Interviewer: A phenylalanine sits on a strand at this site, an aromatic ring in a neighbourhood rich in charged side chains. What protein does it belong to, and what are we starting with?

The target sequence is: MEEVLLYNLDNEKGNRIKQLCALMKIRFKSVSRVDYLEPIGAIAGIKGVERKNIPFEGQAFTDEMIVFKNFSDKVLEDFLRRYRQSGIEKVALKAGLTPYNIVWNSFQLRDELMREHEEMSKLEK

The starting minibinder is: MEERIEEVKRRLREVFREIFGVDPKPDTLAYILIHVYDNEDGDPELVEEMLELTRELRELEAQ

A model of the two together, with the target as the first chain:
Amino acid sequence: MEEVLLYNLDNEKGNRIKQLCALMKIRFKSVSRVDYLEPIGAIAGIKGVERKNIPFEGQAFTDEMIVFKNFSDKVLEDFLRRYRQSGIEKVALKAGLTPYNIVWNSFQLRDELMREHEEMSKLEK
Amino acid sequence: MEERIEEVKRRLREVFREIFGVDPKPDTLAYILIHVYDNEDGDPELVEEMLELTRELRELEAQ
Repeated sequence: MEEVLLYNLDNEKGNRIKQLCALMKIRFKSVSRVDYLEPIGAIAGIKGVERKNIPFEGQAFTDEMIVFKNFSDKVLEDFLRRYRQSGIEKVALKAGLTPYNIVWNSFQLRDELMREHEEMSKLEK
Repeated sequence: MEERIEEVKRRLREVFREIFGVDPKPDTLAYILIHVYDNEDGDPELVEEMLELTRELRELEAQ
């Protein structure tokens, strides 16, 4: 039911994250860069969000990112707490799926998360 | 009733801003939880207050 989408985490950190997921009975899926132009909701298998079938070819971002699918607030808090306690290095870009971002592609979500850090120093828009 | 929702939202923004120095994005608990658990420097009492407020807001909006 709960699932995480993992970006650029086919490495030792990612393996530790997958182990944590397995302990908590959370599913995981590594997102291929070929799918980066698809709506994230379609990648996550959200009903009603259809794939556009536009394969990505070219340079993709290399940032690590985690997207949380179908997490209750309690499960998300528990996962984040256990993540911190485990000593696994942070993944800077994290977001939950929302009615707003499930139609975004992976580039749009990544850019939004990066933009937030820049704009936070200004306290305005 | 609606006045309490607005007061809780106002306090949430105040507490989040005090901890992180920026205003939160509108209204996603996931966003708040992610930032709380990624930052270890926040005042524990303010962090706990923020978490209680987010739980209260969730309950009020579910009615």

Designer: The target is a DUF3783 domain-containing protein from an unclassified Bacteroides, and that residue is its Phe68. The starting binder has no reliable modelled position on it. All structures and outcomes here are model predictions, so experiments might show different effects on binding.

Interviewer: What about a mutant combining A30L and I34D in the binder's second helix with R58H in its third?

Designer: With no settled pose, the old residues have no known partners. The combination is expected to hurt, and the pose stays uncertain. Aspartate in place of a hydrophobic residue could be costly, but the three substitutions can't be separated. We keep the starting design.

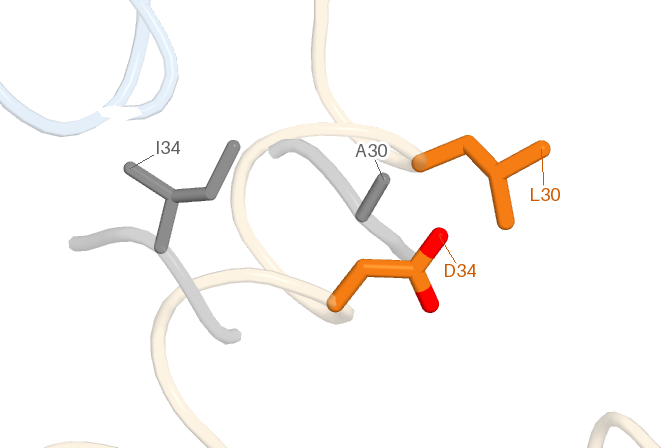
I34D and A30L, with the old binder laid onto the new pose and no target residue near enough to draw; close-ups show old side chains in gray, new ones in orange and target residues in blue. Throughout, dashed lines are the polar contacts of just the one model drawn; only those that persist from model to model count as bonds in the text.

Interviewer: And Y37W, in the second helix?

Designer: Tyr37 has no established contacts yet. Tryptophan is expected to make little difference. Trading one aromatic side chain for another leaves the placement unresolved, and it isn't kept.

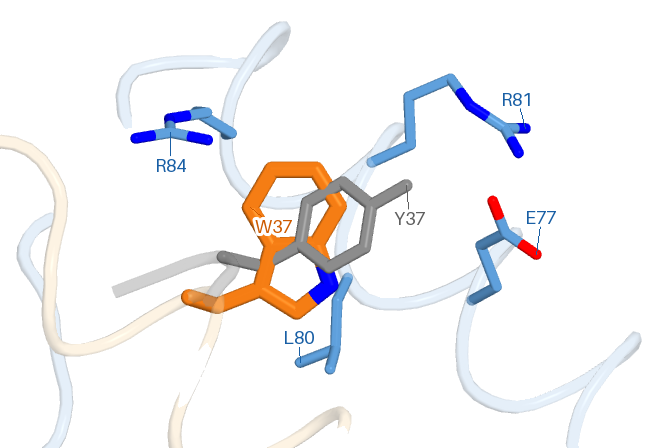
Y37W with the target's Glu77, Leu80, Arg81 and Arg84.

Interviewer: Suppose K25I, in a loop, joins L33I and I34K in the second helix.

Designer: None of the original residues has a dependable partner. Together the substitutions are expected to hurt. There is still no trustworthy pose to explain why, so the starting design stands.

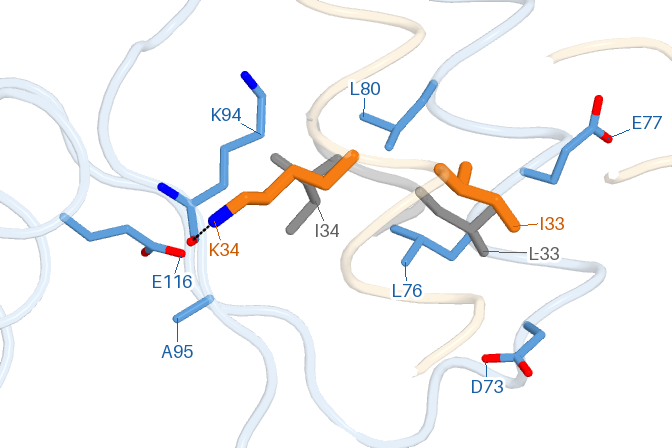
I34K and L33I with target residues including Leu76, Leu80, Lys94 and Ala95.

Interviewer: What does L33V do alone?

Designer: Leu33 likewise has no assigned contacts, and the expected effect is about neutral. Valine does settle against the target's Asp73, Leu76 and Glu77, but those contacts bring no clear advantage, and we leave it behind.

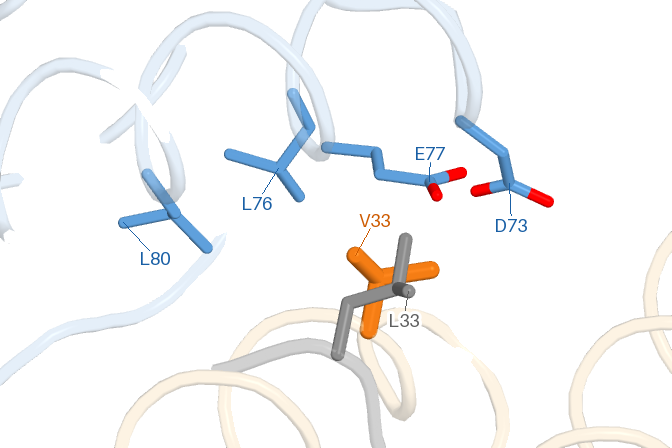
L33V with the target's Asp73, Leu76, Glu77 and Leu80.

Interviewer: How about Y37K?

Designer: We still can't say what the tyrosine touches. Lysine is expected to hurt, and the binder remains unplaced. Since tryptophan is tolerated, the position may prefer a broad ring to a flexible, charged chain. Tyr37 stays.

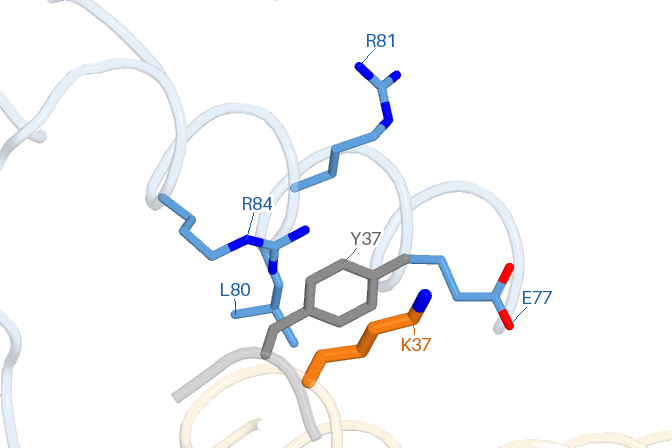
Y37K with the target's Glu77, Leu80, Arg81 and Arg84.

Interviewer: What happens with P26K, in the loop before the second helix?

Designer: Pro26 has no known contact. This substitution is expected to help a great deal, and the mutant becomes the best design so far. The binder now has a credible pose, yet Lys26 makes no consistent target contact, so contacts don't explain the gain. Removing proline may free the loop's backbone, or the positive charge may suit nearby acidic residues.

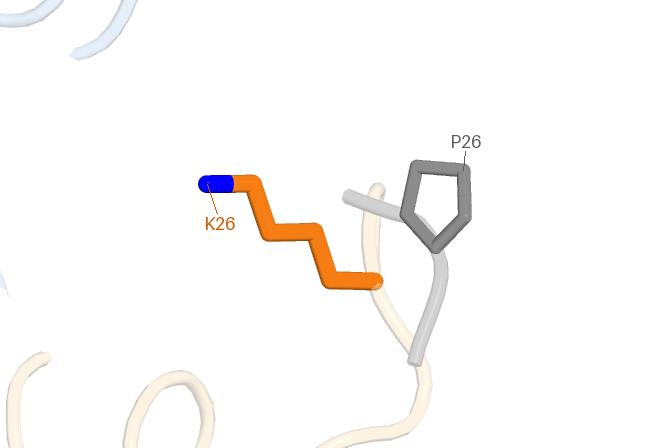
P26K, with no target residue near enough to draw.

Interviewer: On that background, what about A30K, Y31W and D38N, all in the second helix?

Designer: Ala30 only grazes the target's Asp73 and Leu76, and Tyr31 brushes Glu116. Asp38 has a backbone hydrogen bond to Lys90 and a salt bridge with Lys94. The trio is expected to help, and all three carry forward.

Lys30 lies against the target's Phe71, Ser72 and Leu76, hydrogen-bonds to the Phe71 backbone and forms a salt bridge with Asp73. Trp31 hydrogen-bonds to Glu116. Asn38 keeps the Lys90 bond and hydrogen-bonds to Lys94 and the Ala92 backbone. Elsewhere, the binder's Tyr37 leaves Glu77 and gains packing and a backbone hydrogen bond with Arg84, while its Glu40 meets Lys90.

The chemistry seems to fit: lysine has reach that alanine lacks, and asparagine's amide can donate hydrogen bonds as well as accept them. Still, no single substitution can claim the credit.

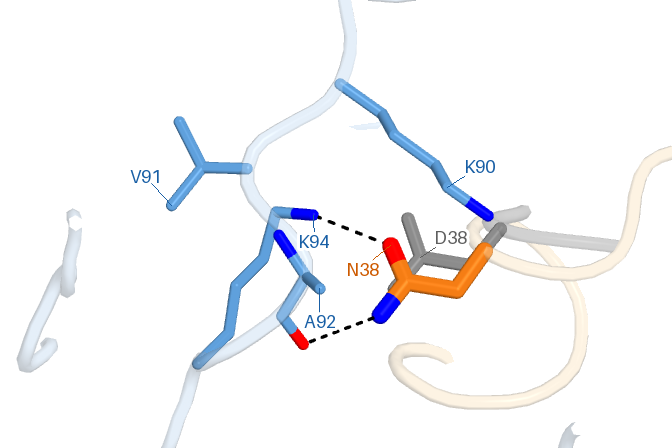
D38N with the target's Lys90, Val91, Ala92 and Lys94.

Interviewer: What if the loop takes G21Y?

Designer: Gly21 has no regular contact with the target. Tyrosine is expected to hurt badly, and the pose becomes unreliable. Glycine can adopt backbone angles that strain other residues, so it may be needed for the turn. We keep it.

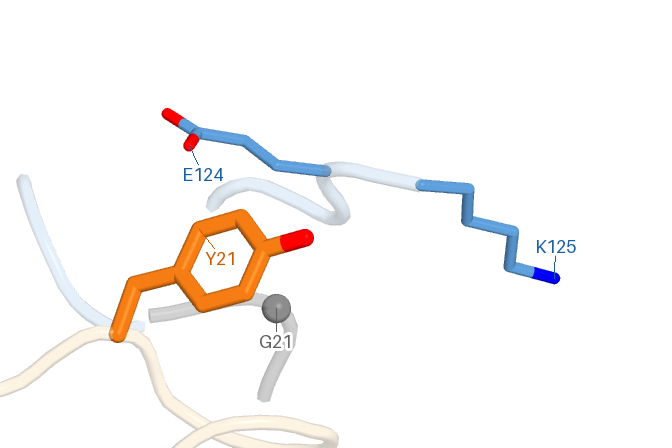
G21Y, laid onto the earlier design's pose, with the target's Glu124 and Lys125.

Interviewer: And L29K, in the second helix?

Designer: Leu29 rests against the target's Asp73. Although lysine offers the opposite charge, it is expected to hurt severely and is dropped. The binder loses its defined placement, perhaps because leucine's hydrophobic bulk supports the helix at this edge of the interface.

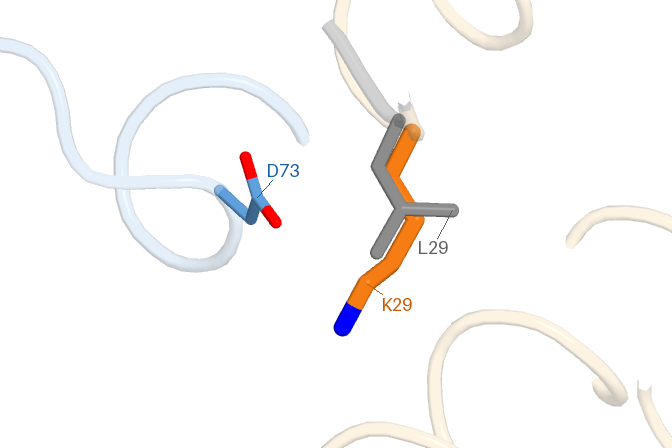
L29K with the target's Asp73.

Interviewer: How does N38E fare?

Designer: Asn38 hydrogen-bonds to the target's Lys90, Ala92 and Lys94. Expect glutamate to hurt a lot; no dependable pose survives. It is longer and cannot donate a side-chain hydrogen bond. The earlier aspartate is compatible with a pose, so length may matter beyond charge. Asn38 remains.

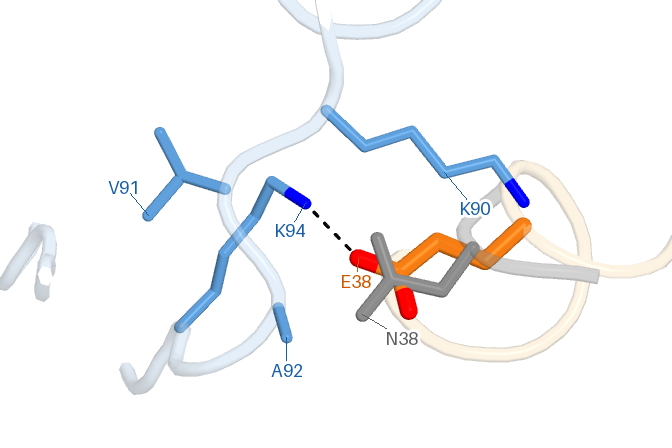
N38E with the target's Lys90, Val91, Ala92 and Lys94.

Interviewer: What about I34L?

Designer: Ile34 sits against the target's Phe68, Lys94 and Ala95, on its strands. Even this isomer is expected to hurt greatly, leaving the placement uncertain. Leucine branches one carbon farther from the backbone, which suggests that this patch selects for shape as well as hydrophobicity. Isoleucine stays.

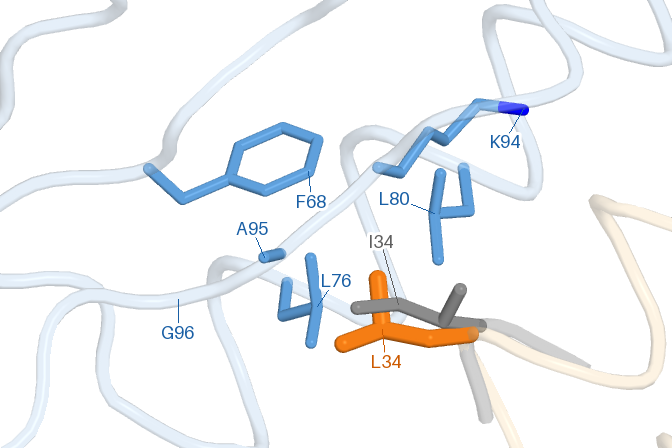
I34L with target residues including Phe68, Leu76, Lys94 and Ala95.

Interviewer: In the first helix, what does F16L do?

Designer: Phe16 leans on the target's Met120. The substitution is expected to hurt substantially, and the pose is no longer secure. A smaller side chain may fail to reach the methionine or leave a gap in the binder's own core, so the ring is retained.

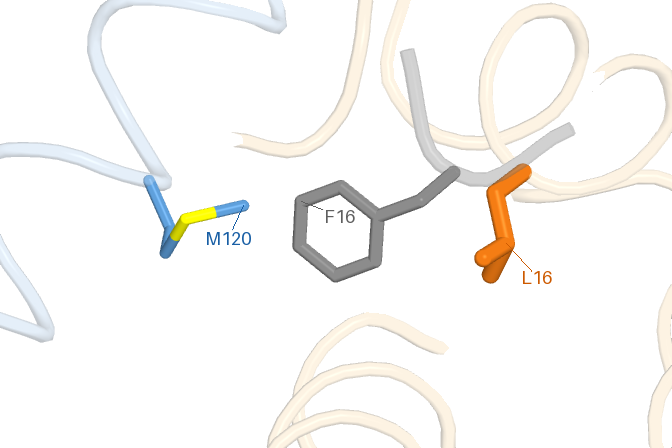
F16L with the target's Met120.

Interviewer: Take V22Y in the loop, with W31N and H35W in the second helix.

Designer: Val22 lightly touches the target's Met120, His35 packs against it, and Trp31 hydrogen-bonds to Glu116. This mutant is expected to hurt heavily and has no reliable pose. Two larger rings might crowd the methionine while asparagine falls short of the glutamate, but the blame can't be divided. None is kept.

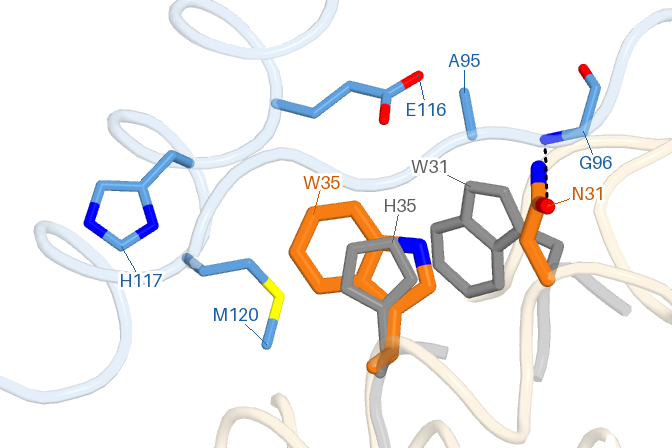
H35W and W31N with target residues including Glu116, His117 and Met120.

Interviewer: And Y37K with N38W, plus L51H in the third helix?

Designer: Tyr37 lies across the target's Leu80, Arg81 and Arg84, with a backbone hydrogen bond to Arg84. Asn38 has its bonds to Lys90, Ala92 and Lys94, and Leu51 just reaches Glu77. The set is expected to hurt sharply, and is discarded. The pose becomes doubtful. Lysine near two arginines and a bulky ring replacing the small amide are both plausible causes, though neither is isolated here.

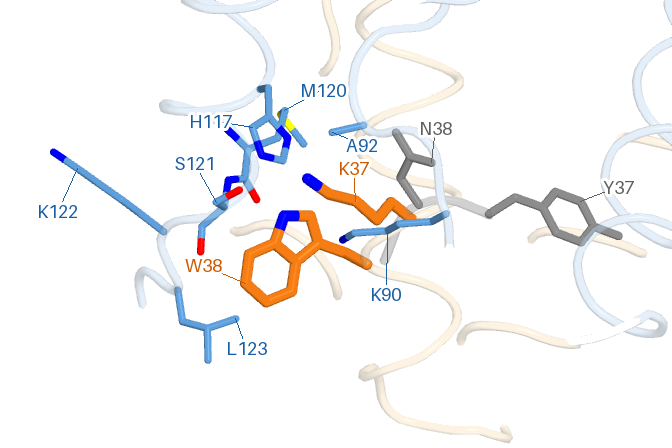
Y37K and N38W, laid onto the earlier design's pose, with target residues including Lys90, Ala92 and Met120.

Interviewer: What about M50I, also in the third helix?

Designer: Met50 makes no lasting target contact. Isoleucine is expected to help, giving a new best design so far. It has no steady contact either, so the interface doesn't account for the result. A more rigid hydrophobic side chain might improve packing within the binder.

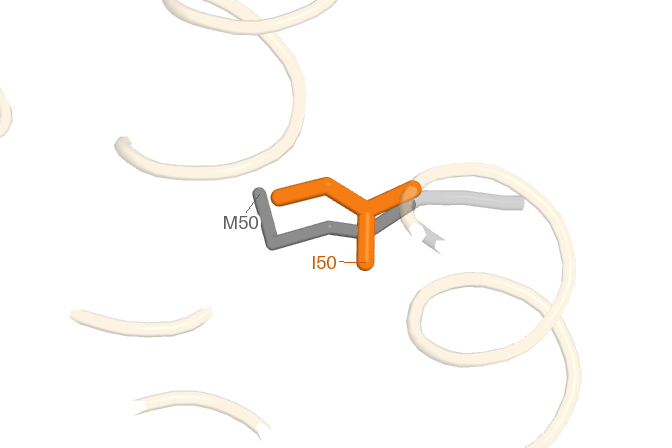
M50I, with no target residue near enough to draw.

Interviewer: With Ile50 in place, what does L29K do?

Designer: Leu29 still rests on the target's Asp73, and lysine is again expected to hurt considerably. This time it keeps that contact and adds a salt bridge, while the binder's Ile34 gains contact with Leu76. Those additions don't explain the loss; presumably they can't replace leucine's hydrophobic packing. Leu29 stays.

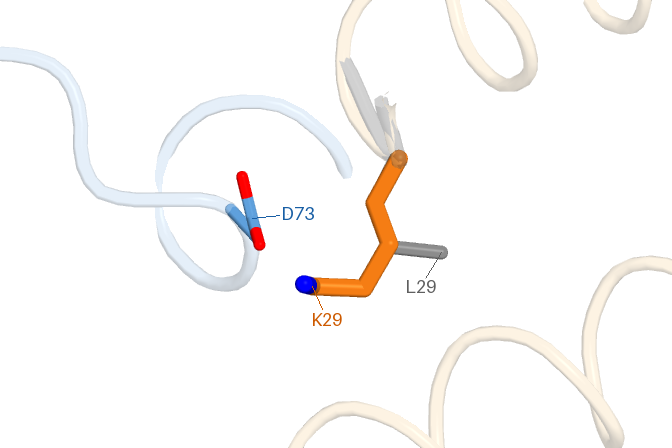
L29K with the target's Asp73.

Interviewer: And D41N, in the loop after the second helix?

Designer: Asp41 has no steady partner on the target, and the substitution is expected neither to help nor to hurt appreciably. Asparagine finds no partner either, though the binder's Ile34 picks up Leu76. The charge here seems to matter little, and we keep aspartate.

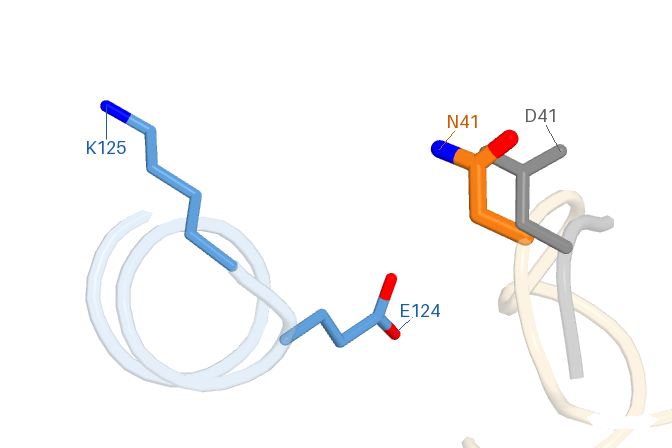
D41N with the target's Glu124 and Lys125.

Interviewer: Which design comes out best overall?

Designer: The one carrying P26K, A30K, Y31W, D38N and M50I. It is predicted to bind far better than the start, with a confidently modelled interface.

Its sequence is: MEERIEEVKRRLREVFREIFGVDPKKDTLKWILIHVYNNEDGDPELVEEILELTRELRELEAQ

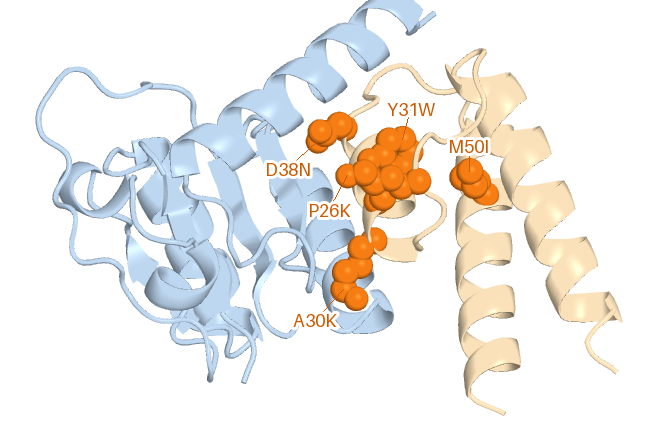
The whole final complex, with the target in pale blue, the binder in pale orange and side chains that differ from the start as orange spheres.

Interviewer: So what does this target want from a binder?

Designer: The predictions favor a second helix that mixes close packing with well-placed polar groups. On it, Ile34 supplies a beta-branched shape against the target's Phe68, and Tyr37 lays a ring across Leu80, Arg81 and Arg84. Asn38 offers a short amide to Ala92 and Lys94. Leu29 and Leu33 pack against Asp73 and Glu77, and Trp31 hydrogen-bonds to Glu116.

Around that helix, positive side chains meet the target's acidic ones. In the final model, the binder's Lys30 pairs with Asp73, Lys25 with Glu119, Lys26 with Glu116, and Arg55 and Arg58 with Glu77. Its Phe16 and Phe20 cover the target's Met120, and Val22 touches Leu123. Away from direct contact, the predictions favor glycine at 21 and isoleucine at 50.

They argue against proline at binder position 26, leucine at 16 or 34, glutamate at 38, and lysine at 37 or 29, even when a lysine at 29 gains a salt bridge.